Client: The target is an RNA-binding S4 domain-containing protein from Alphaproteobacteria: MSREPKPQETELSASKARLDKWLWQARFFKSRGLAQALCRSGLLRVNGTSITKPDAHVGAGDILSFPYGRSVRVVQVIALPTRRGPPAEARLLYRDLTEQPEP

The starting minibinder is: MSFEEQLREIRRLIRRLARLIEQEESSAAYHREVFRLMDRIIAKILALYDRRDREGTASPAQQRRLDALTQMIFFLMVEFDDMIARQ

Here is the predicted structure of the unmutated complex.
Amino acid sequence: MSREPKPQETELSASKARLDKWLWQARFFKSRGLAQALCRSGLLRVNGTSITKPDAHVGAGDILSFPYGRSVRVVQVIALPTRRGPPAEARLLYRDLTEQPEP
Amino acid sequence: MSFEEQLREIRRLIRRLARLIEQEESSAAYHREVFRLMDRIIAKILALYDRRDREGTASPAQQRRLDALTQMIFFLMVEFDDMIARQ
């Protein structure tokens, strides 16, 4: 009866998010299922390492690369949202490194 | 349905999706049909990955085919998004 909620949901170790969910929240894909399938297929890299695990995670600062259209998108994770926002807000979740050769 | 039969069904649906996308229509009904077919294919792919993990029934060759089918639908989704952006 007197169980306290564990603070694990607010711990710094919870500063990672599922990659499939994050990709969907950032609006790279309209379907979370497609994002999940991509993570299982070996096409996506995090910090240069191919992802094949079904439950891969990312945190702020991680660099993702994946095919998108006829090119490869390279993005840096900026934020881990709590839900999927509108497109303008989603673009604030990452920094697109593909077309901007700034340091 | 066997793992092999499921792979063949997914491939048939992906070929249908590719032909549908090549029509390059712009109506809302067309867009909904493309997304509906994409969702159907994705659900079948995920179910097959789950089956592999649960039952261990996929050969290495079948695993590569499943991964390749996943890569094909991802390519088609991005191609479709690019087509929409041009409209």

Consultant: Every structure and effect here is a computer prediction, with nothing measured in a lab.

Client: After L46R, does the binder bind the target more or less avidly?

Consultant: Far less avidly, the prediction says. Leu46, on the binder's second helix, rests against target Gly33, Gln36 and Ala37. With arginine, the binder cannot be placed reliably, probably because a long, charged side chain suits this small patch poorly. Leucine stays.

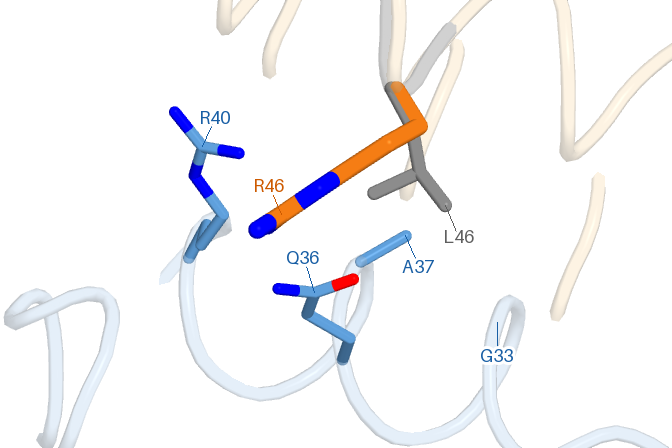
L46R laid onto the earlier pose, with the old side chain gray, the new one orange, and target Gly33, Gln36, Ala37 and Arg40 blue. Each close-up shows one of several predicted models, with close polar atoms joined by dashes; some don't hold up in repeat predictions, and the text doesn't count them.

Client: Is the D67K design a stronger binder?

Consultant: Yes, it is predicted to be stronger, and it becomes the best design so far. On the binder's third helix, Asp67 touches target Ser41, whereas Lys67 reaches target Leu43. Binder Phe75 also gains contact with target Arg70. Lysine's longer hydrocarbon stem plausibly makes a better neighbour for leucine.

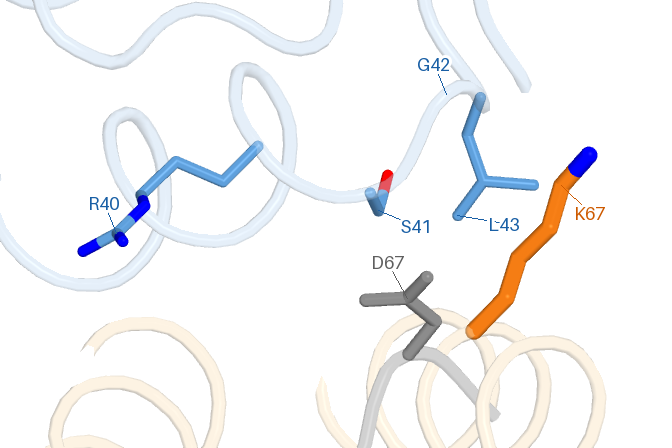
D67K with target Arg40, Ser41, Gly42 and Leu43.

Client: What verdict would you give R52N for binding?

Consultant: Unfavourable; predicted binding goes down. Binder Arg52, on the second helix, hydrogen-bonds to the backbone of target Arg40, while asparagine makes no lasting contact. Arginine's reach may be worth the cost of having two positive charges close together, and it stays.

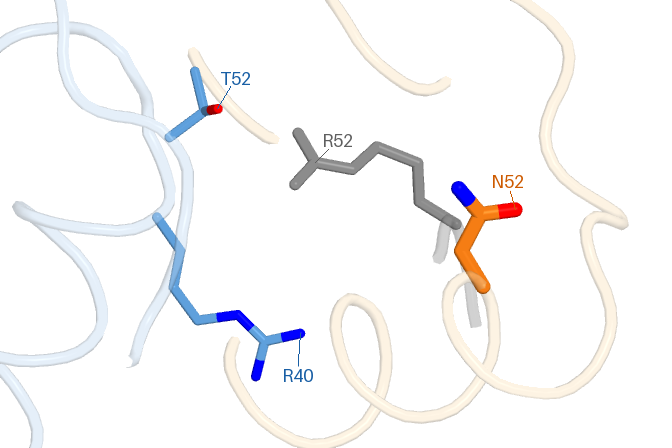
R52N with target Arg40 and Thr52.

Client: Does Y49L make binding more or less avid?

Consultant: Less avid, as modelled, so tyrosine remains. Binder Tyr49, on the second helix, lies against target Arg40 and Ser41. Leucine keeps the backbone hydrogen bond with Arg40 but trades Ser41 for target Ala37. Binder Thr70 gains a hydrogen bond to Ser41, which apparently cannot make up for the ring's broad surface.

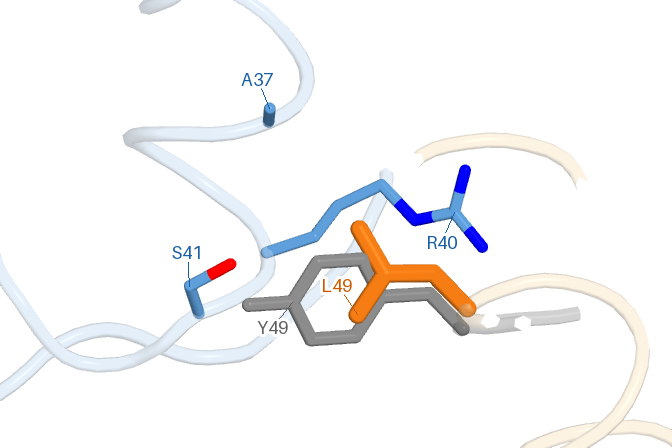
Y49L with target Ala37, Arg40 and Ser41.

Client: Does M38G give a stronger binder?

Consultant: Yes, stronger by prediction, and it joins D67K in the best design so far. Neither methionine nor glycine at this second-helix position holds any contact with the target. Elsewhere, binder Phe74 leaves target Phe29 and Pro67 and meets target Leu43, but the contacts do not clearly explain the gain.

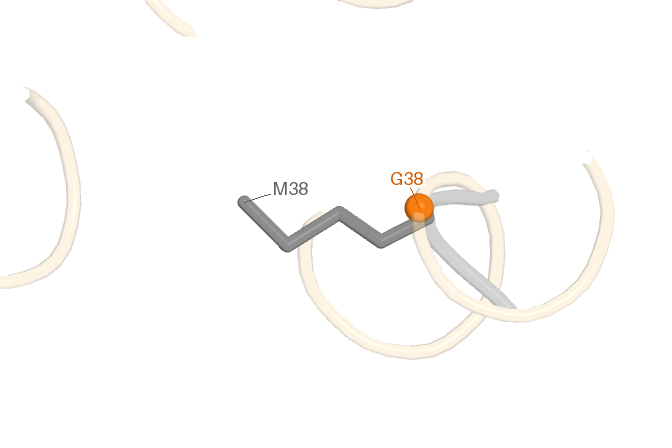
M38G, with no target residue near enough to draw.

Client: What is your verdict on F74W?

Consultant: Unfavourable; computed binding falls. Binder Phe74, on the third helix, sits among target Leu34, Ala37, Leu38 and Leu43. Tryptophan gives up Ala37 and Leu43 and spreads to target Phe29, Phe66, Pro67 and Tyr68, while binder Phe75 loses target Arg70. The larger ring may be too bulky to settle into this hydrophobic patch, and it is dropped.

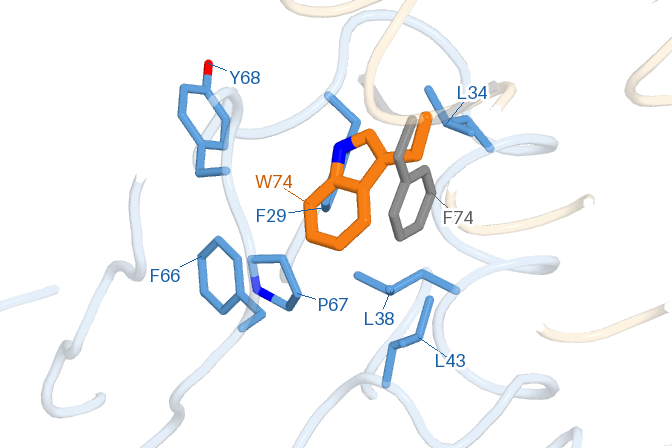
F74W with target Phe29, Leu34, Leu38, Leu43, Phe66, Pro67 and Tyr68.

Client: After Q71F, is binding more or less avid?

Consultant: Apparently neither; predicted binding looks unchanged. Binder Gln71, on the third helix, already touches target Leu43. Phenylalanine adds target Pro67, and binder Phe74 regains target Phe29, but the extra hydrophobic contact brings no evident benefit. Glutamine stays.

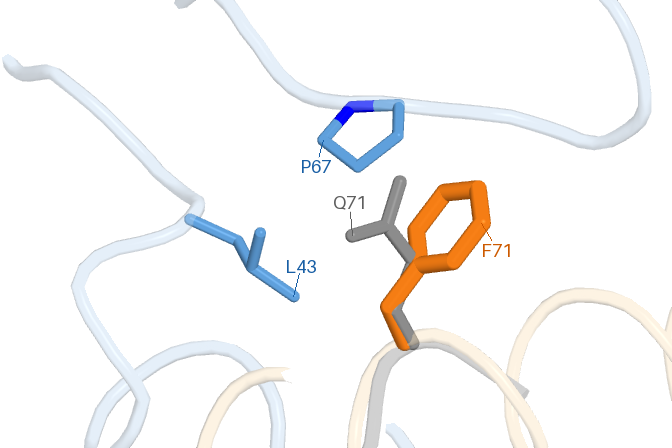
Q71F with target Leu43 and Pro67.

Client: Is the M83D design a stronger binder?

Consultant: No, it is expected to be weaker, so methionine is kept. Neither residue engages the target from this spot late in the third helix, though binder Met77 loses target Leu34. The effect may be indirect, since aspartate supports helices less well than methionine.

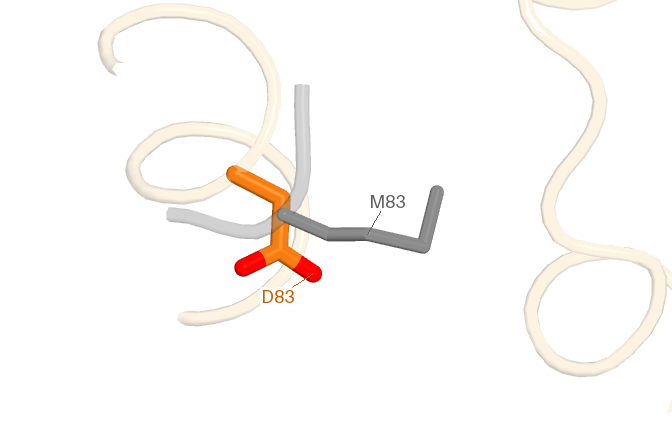
M83D, with no target residue near enough to draw.

Client: How would you judge Q71G?

Consultant: Neutral; modelled binding is flat. Glycine only grazes target Leu43, where glutamine leans against it. Since neither enlarging nor removing the side chain matters much, binder position 71 probably contributes little. The best design so far keeps glutamine.

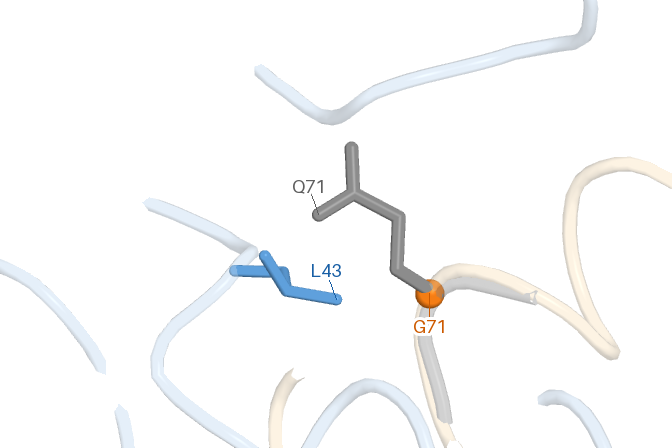
Q71G with target Leu43.

Client: With T70Y, does the binder hold on more or less avidly?

Consultant: Much less avidly, by prediction. Binder Thr70, on the third helix, fits against target Ala37 and Ser41. Tyrosine adds target Leu34, Leu38 and Leu43 and hydrogen-bonds to the Leu34 backbone. However, binder Tyr49 loses target Ser41, and binder Phe74 picks up target Phe29 and Pro67. The ring seems to crowd its neighbours in a space suited to something small, so threonine stays.

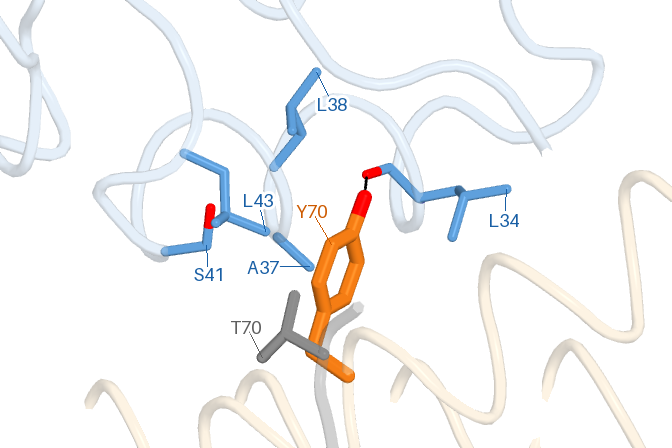
T70Y with target Leu34, Ala37, Leu38, Ser41 and Leu43.

Client: Does L46Q make a stronger binder?

Consultant: No, it is computed to be far weaker and is set aside. Glutamine hydrogen-bonds to target Gln36 and Arg40 but lacks leucine's contact with target Gly33. Binder Phe74 also exchanges target Leu43 for Phe29 and Pro67. Polar bonds appear to be a poor substitute for a snug nonpolar fit here.

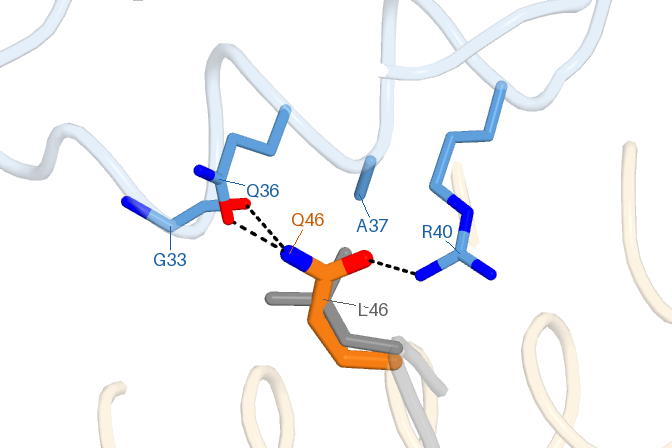
L46Q with target Gly33, Gln36, Ala37 and Arg40.

Client: What verdict does D50L get?

Consultant: Unfavourable; predicted binding drops. Binder Asp50, on the second helix, forms a salt bridge with target Arg40. Leucine still touches that arginine but cannot pair with its charge, and binder Tyr49 loses its backbone hydrogen bond there too. Those losses probably explain the drop, and aspartate remains.

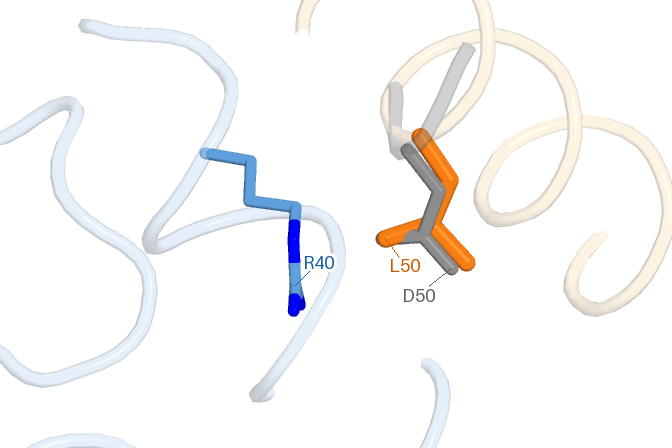
D50L with target Arg40.

Client: After F74L, does the binder bind more or less avidly?

Consultant: Far more avidly, the prediction suggests. Leucine keeps target Leu34 and Leu38, releases target Ala37 and Leu43, and gains target Phe29. A compact, branched side chain may nest in this hydrophobic patch more comfortably than a ring. The best design so far now carries M38G, D67K and F74L.

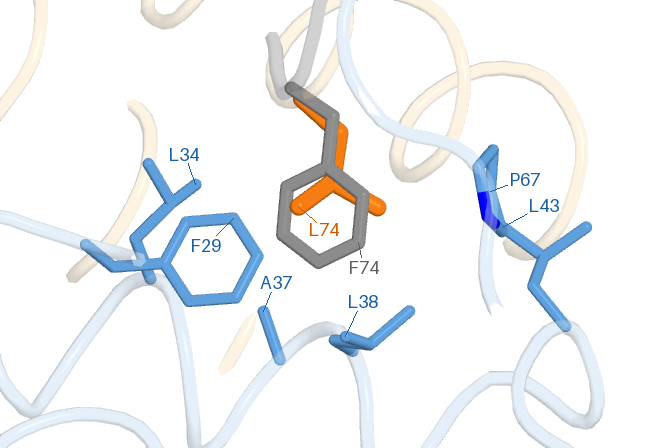
F74L with target Phe29, Leu34, Ala37, Leu38, Leu43 and Pro67.

Client: Is the D53E design stronger?

Consultant: No, it is predicted to bind about as well. Binder Asp53, on the second helix, makes a salt bridge with target Arg40, whereas glutamate merely brushes target Arg40 and Thr52. This bridge looks dispensable, perhaps because binder Asp50 already pairs with the arginine. Aspartate is retained.

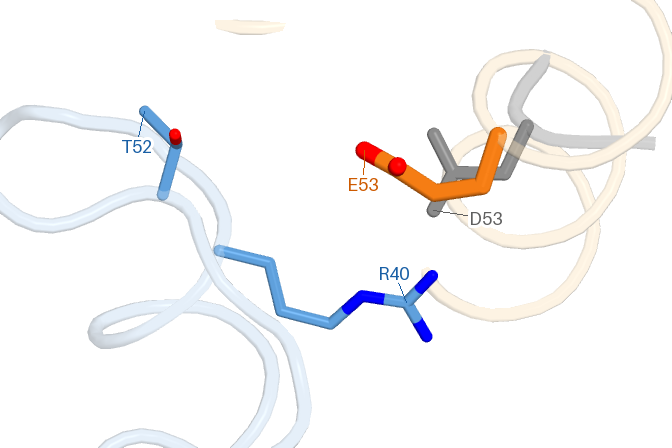
D53E with target Arg40 and Thr52.

Client: What verdict would you give L74Y?

Consultant: Very unfavourable; modelled binding falls sharply. Tyrosine keeps leucine's partners, adds target Leu43 and Pro67, and hydrogen-bonds to the Pro67 backbone. Meanwhile, binder Leu46 loses target Gly33, binder Val78 loses target Gly69, and binder Lys67 moves from target Leu43 to Ser41. A large ring again seems to disturb the wider fit, so leucine stays.

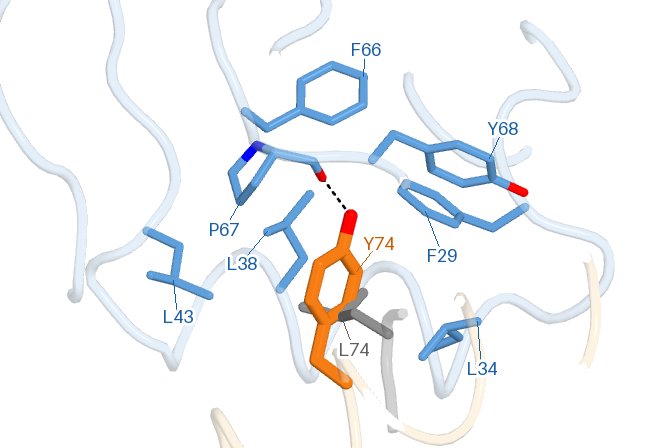
L74Y with target Phe29, Leu34, Leu38, Leu43 and Pro67.

Client: Does Y49E leave binding more or less avid?

Consultant: Less avid, as computed, and it is not kept. Glutamate touches target Ala37 and Arg40 without forming a salt bridge, and loses both target Ser41 and the backbone hydrogen bond with Arg40. An opposite charge near the arginine apparently does not replace the ring's packing.

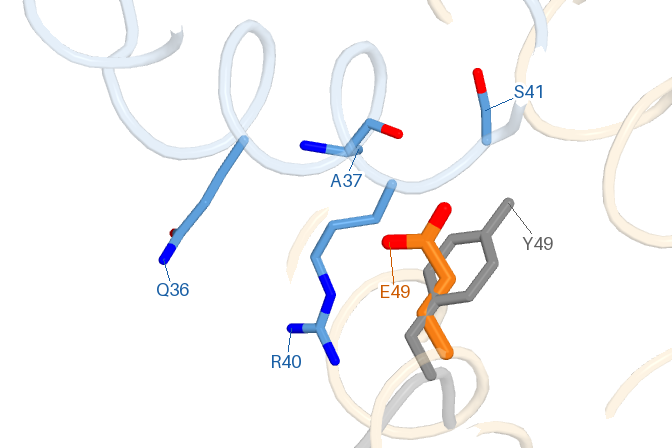
Y49E with target Gln36, Ala37, Arg40 and Ser41.

Client: Is the binder stronger with Y49F?

Consultant: No, its expected binding is about the same. Phenylalanine preserves the contacts with target Arg40 and Ser41, including the backbone hydrogen bond. Together with the leucine and glutamate designs, this suggests that the ring matters and the hydroxyl is optional. Tyrosine carries forward.

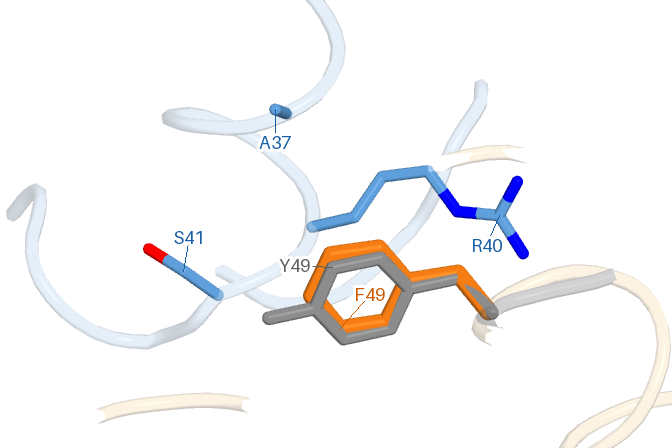
Y49F with target Ala37, Arg40 and Ser41.

Client: How would you rate K67R for binding?

Consultant: Neutral; predicted binding holds level, and lysine stays. Arginine maintains the contact with target Leu43 and adds target Ser41. Either long, positive side chain seems to serve, though these designs do not separate length from charge.

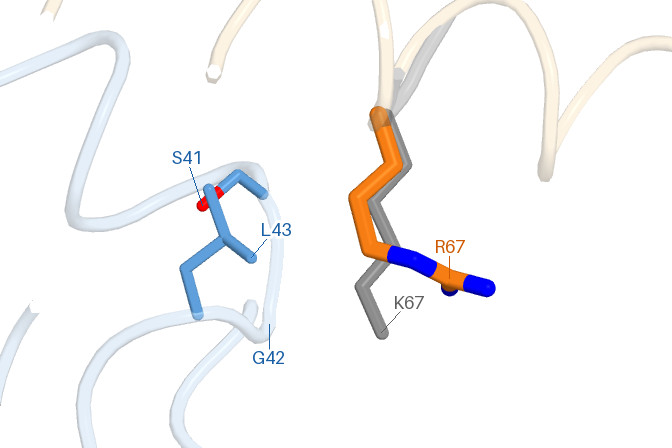
K67R with target Ser41, Gly42 and Leu43.

Client: After L46Y, is binding more or less avid?

Consultant: Less avid, according to the prediction. Tyrosine keeps target Gln36 and hydrogen-bonds to target Arg40, but leaves target Gly33 and Ala37. As with glutamine, polar bonding probably cannot repay the lost fit against the target's helix. Leucine remains.

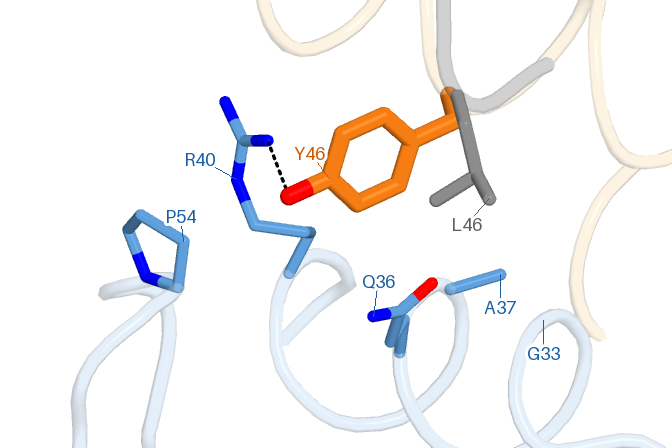
L46Y with target Gly33, Gln36, Ala37, Arg40 and Pro54.

Client: Which design ranks best overall?

Consultant: The one with M38G, D67K and F74L, which has a confidently modelled interface and is predicted to bind far better than the start: MSFEEQLREIRRLIRRLARLIEQEESSAAYHREVFRLGDRIIAKILALYDRRDREGTASPAQQRRLKALTQMILFLMVEFDDMIARQ

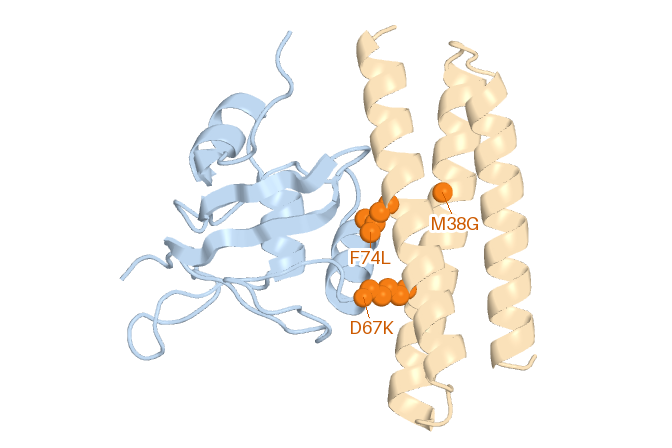
The whole final complex, with the target pale blue, the binder pale orange and the side chains that differ from the start as orange spheres.

Client: What does this target want from a binder?

Consultant: The predictions favour compact side chains against the target's helix: leucine at binder position 46 for target Gly33, Gln36 and Ala37, threonine at 70 for target Ala37 and Ser41, and leucine at 74 for target Leu34, Leu38 and nearby Phe29. Around target Arg40, they favour an aromatic ring at binder position 49, aspartate at 50 and arginine at 52. Lysine or arginine suits binder position 67, beside target Leu43.

Binder positions 53 and 71 tolerate the mutations tried, while binder Gly38 and Met83 are preferred for reasons the contacts leave unclear. The predictions argue against polar or charged residues at binder position 46, bulky rings at 46, 70 and 74, and losing the negative charge at 50, even when the replacement brings new contacts or hydrogen bonds.